# A helical minibinder against a putative Actinomycetes kinase

The binder covered a mixed surface of loops and helices on its target, a putative kinase from Actinomycetes. Flexible, polar and hydrocarbon groups lay close together there, and the 81-residue binder met them mainly with its helices 2 and 5. The structures and outcomes described here were all computed, and none was measured.

Target sequence: MANGAARLVVFAGLPGSGKTTVARVLADEIGATFLRIDTIEAAIVSTLTPFEGNPVGYVAAAWVAEDQLRGGRAVVVDACNNLEIARKTWTDLAHRTGVPLRWVEVVCSDPVRHRERVQARTPDWPGQGNPTWAQVRARPWEPFTEPRILVDTIDTVETLVADIRRKLHED

Starting binder, the first lead: GKEEILKDIKSFDAKKAKSLRLYIADVMISKFGIDVSGIDMEKVNAGNKEYSLKILIELVNSPLFNKLSFYFEYFIKQTKQ

The predicted pose of the binder on its target:
Amino acid sequence: MANGAARLVVFAGLPGSGKTTVARVLADEIGATFLRIDTIEAAIVSTLTPFEGNPVGYVAAAWVAEDQLRGGRAVVVDACNNLEIARKTWTDLAHRTGVPLRWVEVVCSDPVRHRERVQARTPDWPGQGNPTWAQVRARPWEPFTEPRILVDTIDTVETLVADIRRKLHED
Amino acid sequence: GKEEILKDIKSFDAKKAKSLRLYIADVMISKFGIDVSGIDMEKVNAGNKEYSLKILIELVNSPLFNKLSFYFEYFIKQTKQ
């Protein structure tokens, strides 16, 4: 499977980890469709007040991703994916479309830097959530049991994207 | 409904009960801004089926269930085998 063929690259990381920055640059470099769950949910919340479901953003993104993958385009997904039920969205999608799936887990191993990023963050969209540091720390995280590319945003975005691209190519 | 949800979650194995507990806790934090520190503080019991069921049943029987019922149903549907 070569770069540019239909494939699914799915990011996971807590708010403030730097995952969105890395995912966006990767998507730009490989020509993939970039899907950010926060954007979809912010749009929904801005128009459908009583409908605030975490699963609606994942479901909508998966339906759009399926159209892209079946059309032969690569897709990069940017979401928290902290729990197995969220990750199942993407493993099910990869299974029903027959495309390769690759996980990228993003951490920020410097807790001071991580906190500073969370506290300094300005939402990109009206209605987008802006969690406090206490809320980020309280988010449950199920360890990955499947293979994934683990990157740490104490390194530069350029270094991390180059590493991810190399590992995607080795498949 | 509530009765069906209680029946389903009581049938879960330890891993699935824990996964649902974590999912509902995450929904409470990320969607509703609810403090869940008391729910997840006993990490030694995290894999304990009885602990997860106790928490889940308490939530189903609480006023919070009005907010959480959709997420309980979603999890059960998505993980049904």

## Helix 2

K31R changed binder Lys31, which formed a salt bridge with target Glu41. With it engineered in, the target was predicted to find the binder an essentially unchanged partner. Arg31 kept the bridge, suggesting that either positive side chain could serve. Lysine stayed.

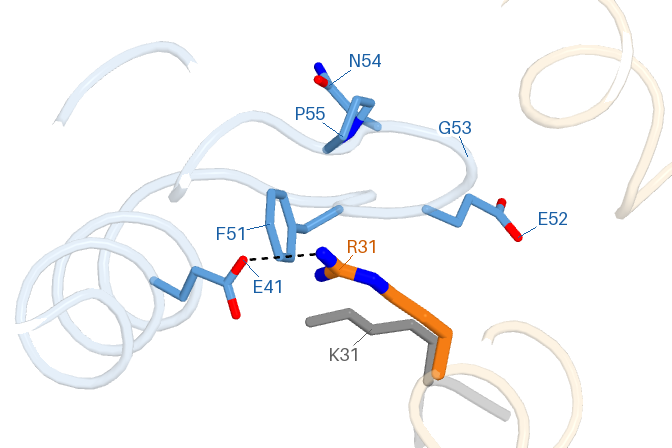
K31R near target Glu41, with the old side chain gray, the new one orange and target residues blue. The close-ups each come from a single predicted structure, whose polar contacts are dashed; a bond that most other predictions lack is treated as absent in the text.

I29S replaced binder Ile29, which rested against target Gln135, Ala138 and Arg139. Relative to the current lead, the predicted interaction was weaker. Ser29 made no lasting contact, probably being too short and polar to cover those side chains' hydrocarbon portions. Isoleucine was retained.

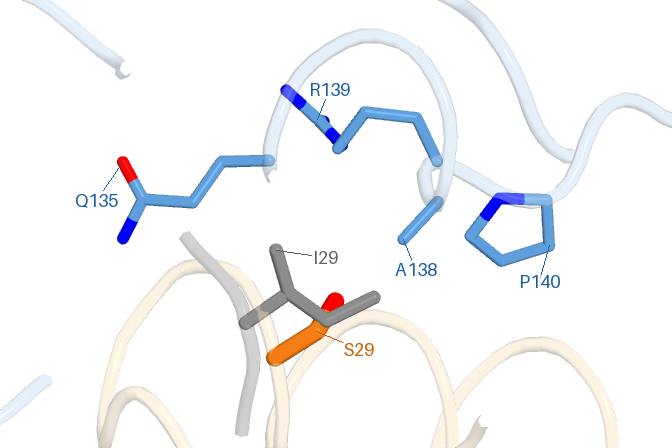
I29S with target Gln135, Ala138 and Arg139.

Y23S removed the ring of binder Tyr23, which lay against target Leu83 and Ile85. The computed effect on binding was strongly unfavorable, and the variant could not be placed reliably on the target. A large ring likely buried this hydrophobic patch as serine could not, so tyrosine stayed.

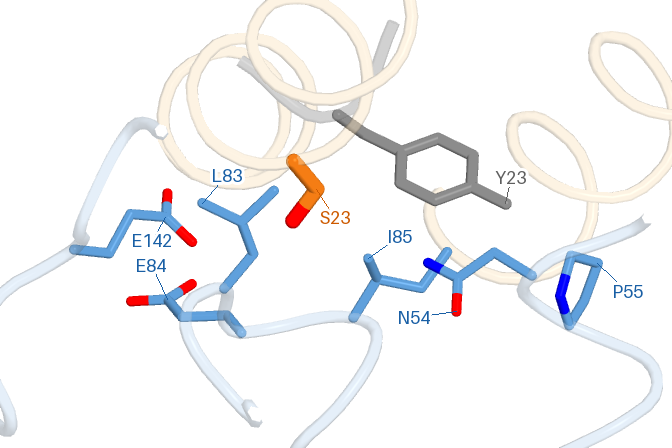
Y23S laid onto the earlier pose, with target Leu83 and Ile85.

S19F/D26E/S30N altered three binder residues. Ser19 hydrogen-bonded to target Glu142, and Ser30 leaned on target Arg139. Asp26 hydrogen-bonded to target Asn82, contacted Leu83, Arg139 and Pro140, and formed a salt bridge with Arg139. With these substitutions made, predicted recognition deteriorated sharply, leaving no dependable binding arrangement. All three side chains had grown, so crowding was plausible, but none could be singled out. The variant was dropped.

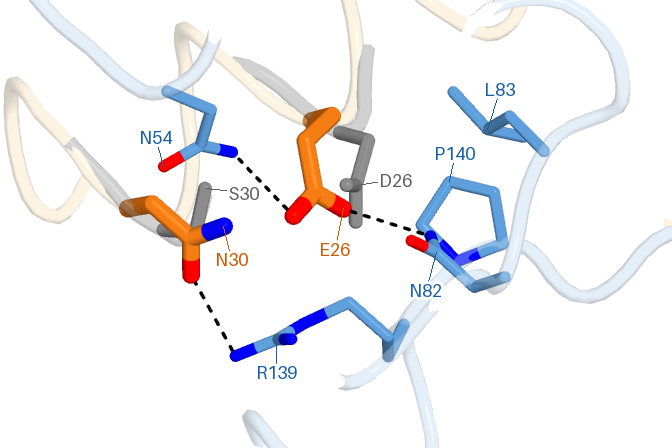
D26E/S30N with target Asn82, Leu83, Arg139 and Pro140.

## Helix 5 and the middle of helix 2

I24M/Q78K changed binder Ile24, which had no persistent target contact, and Gln78, which made a backbone hydrogen bond with target Lys88. The modelled complex seemed more tightly bound, and this variant became the current lead. Met24 remained out of contact, while Lys78 lay along target Ile85 and Lys88 and hydrogen-bonded to Thr89. Lysine's long hydrocarbon stem and polar tip may have suited this mixed surface, although Met24 could also have contributed.

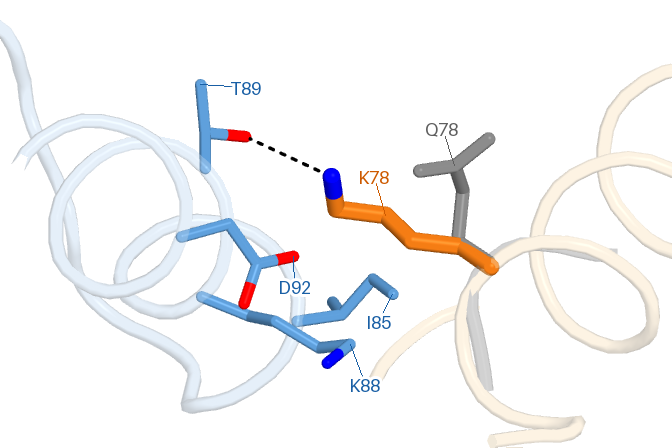
Q78K with target Ile85, Lys88, Thr89 and Asp92.

D26E alone lengthened binder Asp26, the partner of target Asn82 and Arg139. The target was predicted to find this variant a far looser partner, with no well-defined pose. Because the charge was preserved, the extra methylene probably misplaced the carboxylate. This substitution could by itself have accounted for the earlier triple variant's result, and it was discarded.

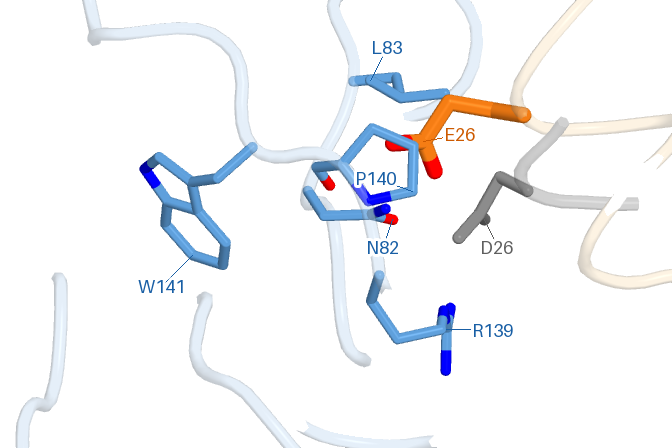
D26E laid onto the earlier pose, with target Asn82, Leu83 and Arg139.

L22M/D26R replaced binder Leu22, which touched target Pro140 and Glu142, along with Asp26 and its bridge to target Arg139. Against the current lead, the computed interaction was much weaker and the binder's position uncertain. A long positive side chain facing target Arg139 would be expected to crowd and repel it, though methionine's share was unknown. Neither substitution was kept.

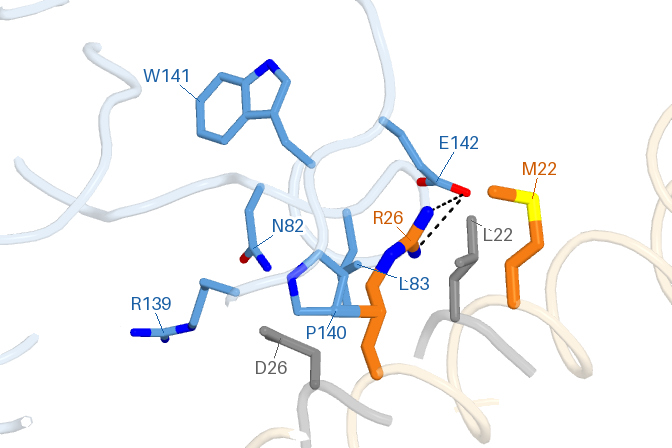
L22M/D26R with target Asn82, Arg139, Pro140 and Glu142.

L22N put an amide where binder Leu22 met target Pro140 and Glu142. Its predicted effect on binding was unfavorable. Asn22 touched target Leu83 and Pro140 and hydrogen-bonded to Glu142, but binder Ser30 lost its contact with target Arg139, and binder Lys78 its hydrogen bond to target Thr89. The new polar interaction apparently did not repay the loss of leucine's hydrophobic bulk, so leucine stayed.

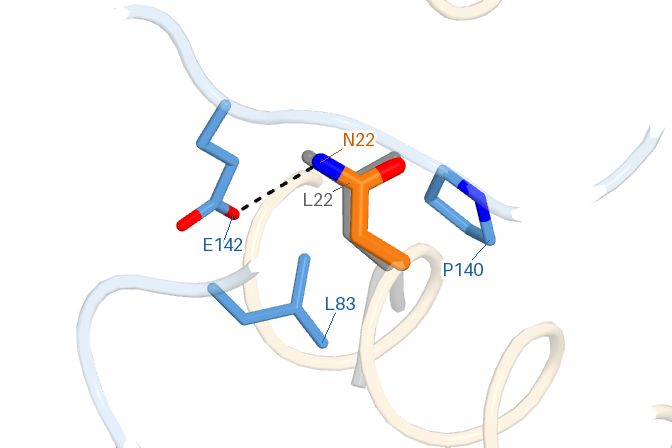
L22N with target Leu83, Pro140 and Glu142.

F70H exchanged the ring of binder Phe70, which in the current lead sat against target Asn54 and Pro55. Predicted recognition improved, and the variant became the current lead. His70 only grazed target Gly53 and Asn54, so the contacts did not explain the gain. A smaller, more polar ring may have suited the edge of this loop.

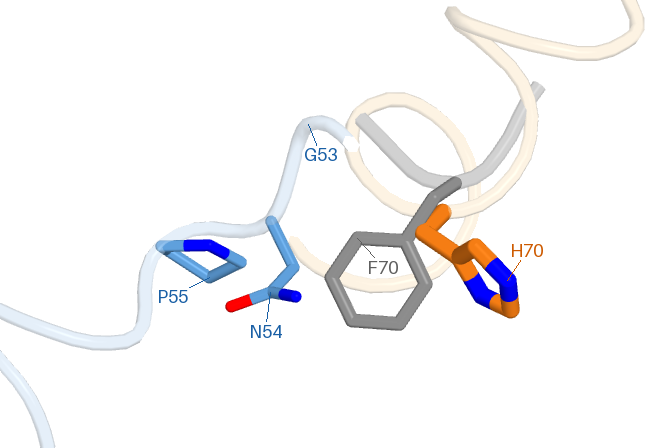
F70H with target Gly53, Asn54 and Pro55.

D26N/Y71H neutralized binder Asp26, still paired with target Arg139, and shrank binder Tyr71, which covered target Gly53, Asn54 and Pro55 and hydrogen-bonded to the Asn54 backbone. The modelled complex seemed far more loosely bound and had no trustworthy geometry. Asparagine could not form the salt bridge, and histidine lacked tyrosine's reach. Either might have been responsible, and both were set aside.

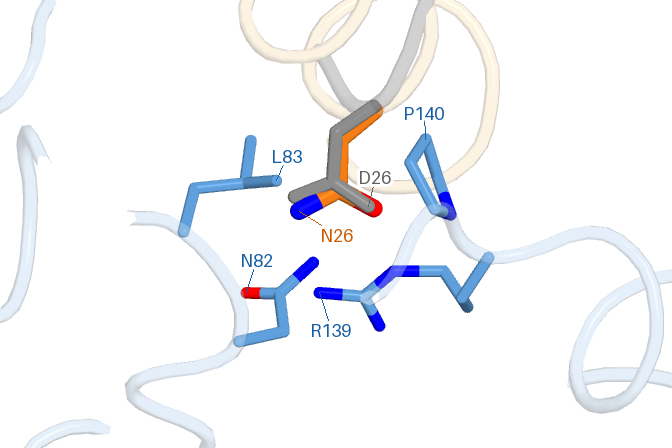
D26N laid onto the earlier pose, with target Asn82 and Arg139.

## The margins of the interface

S11K added a positive charge at binder Ser11, in helix 1, which had no regular target contact. The target was predicted to find the binder about as tight a partner as before. Lys11 also stayed clear of the target. Binder Lys78 gained a salt bridge with target Asp92, without evident benefit, and the current lead stood.

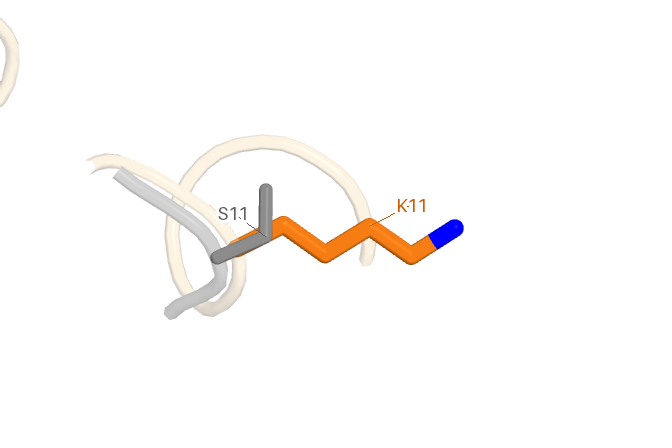
S11K, with no target residue close enough to be drawn.

K31F/K78Q replaced binder Lys31, bridged to target Glu41, and reverted Lys78, which lay on target Ile85 and Lys88. Relative to the current lead, the predicted interaction was weaker. Phe31 merely brushed Glu41, while Gln78 touched Ile85 and regained the backbone hydrogen bond with Lys88. Binder Ser30 also lost contact with target Arg139. The missing salt bridge and the shorter side chain at 78 were both plausible causes, and both lysines were retained.

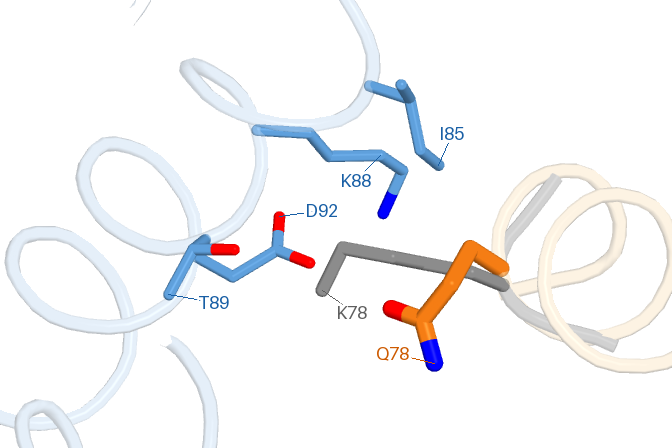
K78Q with target Ile85, Lys88, Thr89 and Asp92.

V36T changed binder Val36, a loop residue nestled against target Ala134, Gln135 and Ala138. The computed effect on binding was unfavorable. Thr36 kept no consistent contact. Threonine has nearly valine's shape, so its hydroxyl was probably a poor match for the alanine methyl groups. Valine stayed.

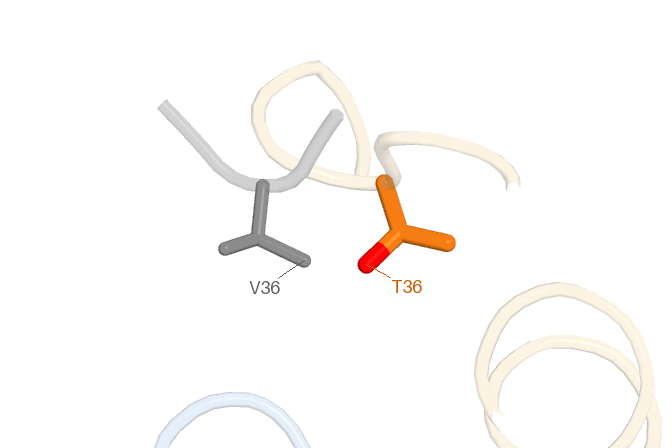
V36T, with the old binder laid onto the new pose and no target residue close enough to be drawn.

## The helix 5 face and the surrounding scaffold

I34F/Y71F/Y74F enlarged binder Ile34, which just reached target Gln135, and removed the hydroxyls of binder Tyr71 and Tyr74. Tyr71 covered target Gly53 to Pro55 and hydrogen-bonded to the Asn54 backbone, while Tyr74 lay on target Pro55, Val59 and Ile85. Predicted recognition deteriorated greatly, and the variant was dropped.

Phe71 touched only target Asn54, and neither Phe34 nor Phe74 held a contact. Binder Tyr23 left target Leu83 and hydrogen-bonded to the Gly53 backbone. Binder Val27 reached target Gly53, binder Leu22 reached target Leu83, and binder Lys78 lost target Ile85 and Lys88. The binder appeared to have shifted, perhaps through the lost hydroxyls or the added bulk at 34.

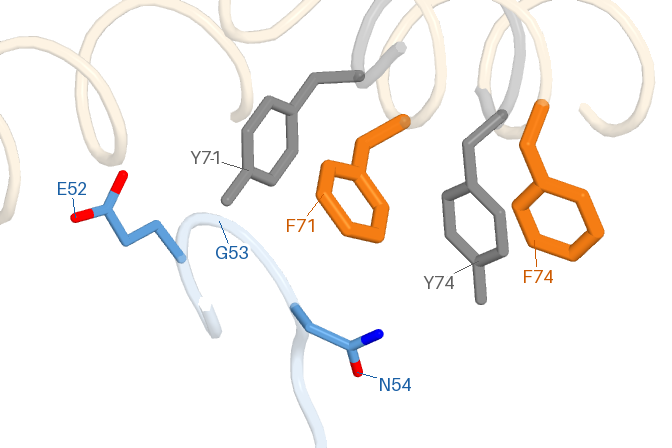
Y71F/Y74F, with the old binder laid onto the new pose, beside target Glu52, Gly53 and Asn54.

E58K reversed the charge of binder Glu58, a helix 4 residue without a stable target contact. The modelled complex seemed much more loosely bound, with no reliable placement of the binder. Target contacts offered no explanation, though the reversal may have disturbed the binder's own fold or charge balance. Glutamate was retained.

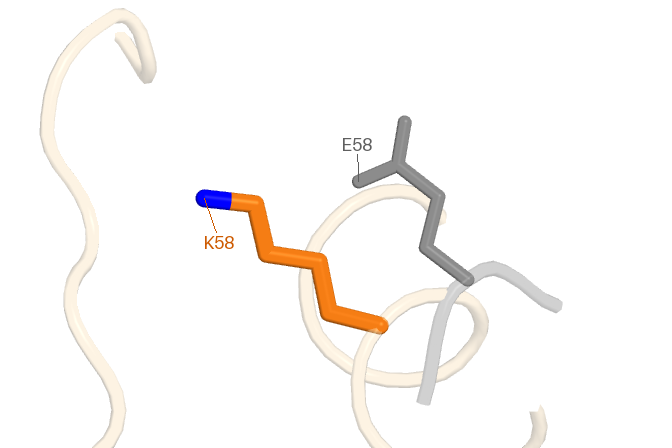
E58K laid onto the earlier pose, with no target residue close enough to be drawn.

F12M/R21L/S69K changed binder Phe12 in a loop, Arg21 in helix 2 and Ser69 in helix 5, none of which consistently touched the target. The target was predicted to find this variant a tighter partner, and it became the current lead. The new side chains also remained out of contact, but binder Leu22 traded target Pro140 for Leu83. The gain was probably indirect, perhaps from altered helix packing, and could not be assigned to any one substitution.

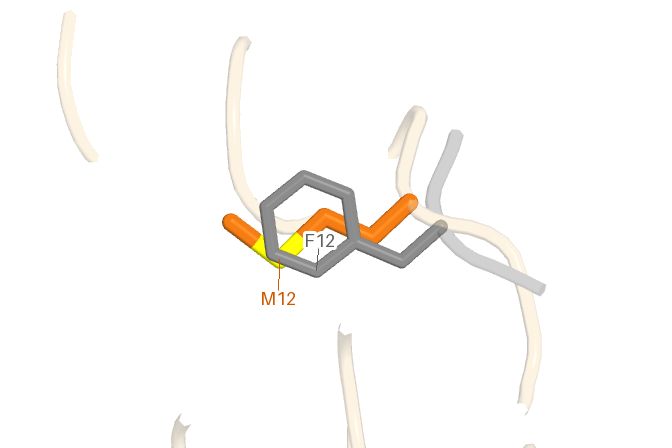
F12M, with no target residue close enough to be drawn.

## The interface as a whole

The best design carried F12M/R21L/I24M/S69K/F70H/Q78K. It was predicted to bind far better than the starting binder, with a confidently modelled interface.

Final sequence: GKEEILKDIKSMDAKKAKSLLLYMADVMISKFGIDVSGIDMEKVNAGNKEYSLKILIELVNSPLFNKLKHYFEYFIKKTKQ

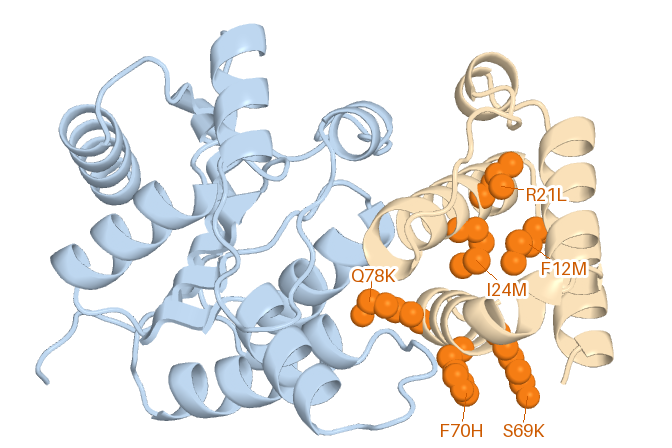
The whole final complex, with the target pale blue, the binder pale orange and the side chains that differ from the start as orange spheres.

The predictions favored a short acidic side chain at binder position 26, where aspartate engaged target Asn82 and Arg139. Every variant that replaced it fared far worse, even with glutamate alone. Around it they favored hydrophobic cover: binder Tyr23 on target Leu83 and Ile85, binder Leu22 on target Leu83 and Glu142, and binder Ile29 and Val36 near target Gln135 and Ala138. Lysine and arginine served about equally at binder position 31, opposite target Glu41.

On helix 5, the predictions favored histidine over phenylalanine at 70. The best design also kept Tyr71 on the target's Gly53 to Pro55 loop, Tyr74 and Phe75 against target Ile85, and Lys78 along target Ile85 and Lys88, although none of these was tested alone. The models argued against small or polar replacements at binder positions 22, 23, 29 and 36, and against reversing the charge of binder Glu58, even though it made no lasting contact with the target.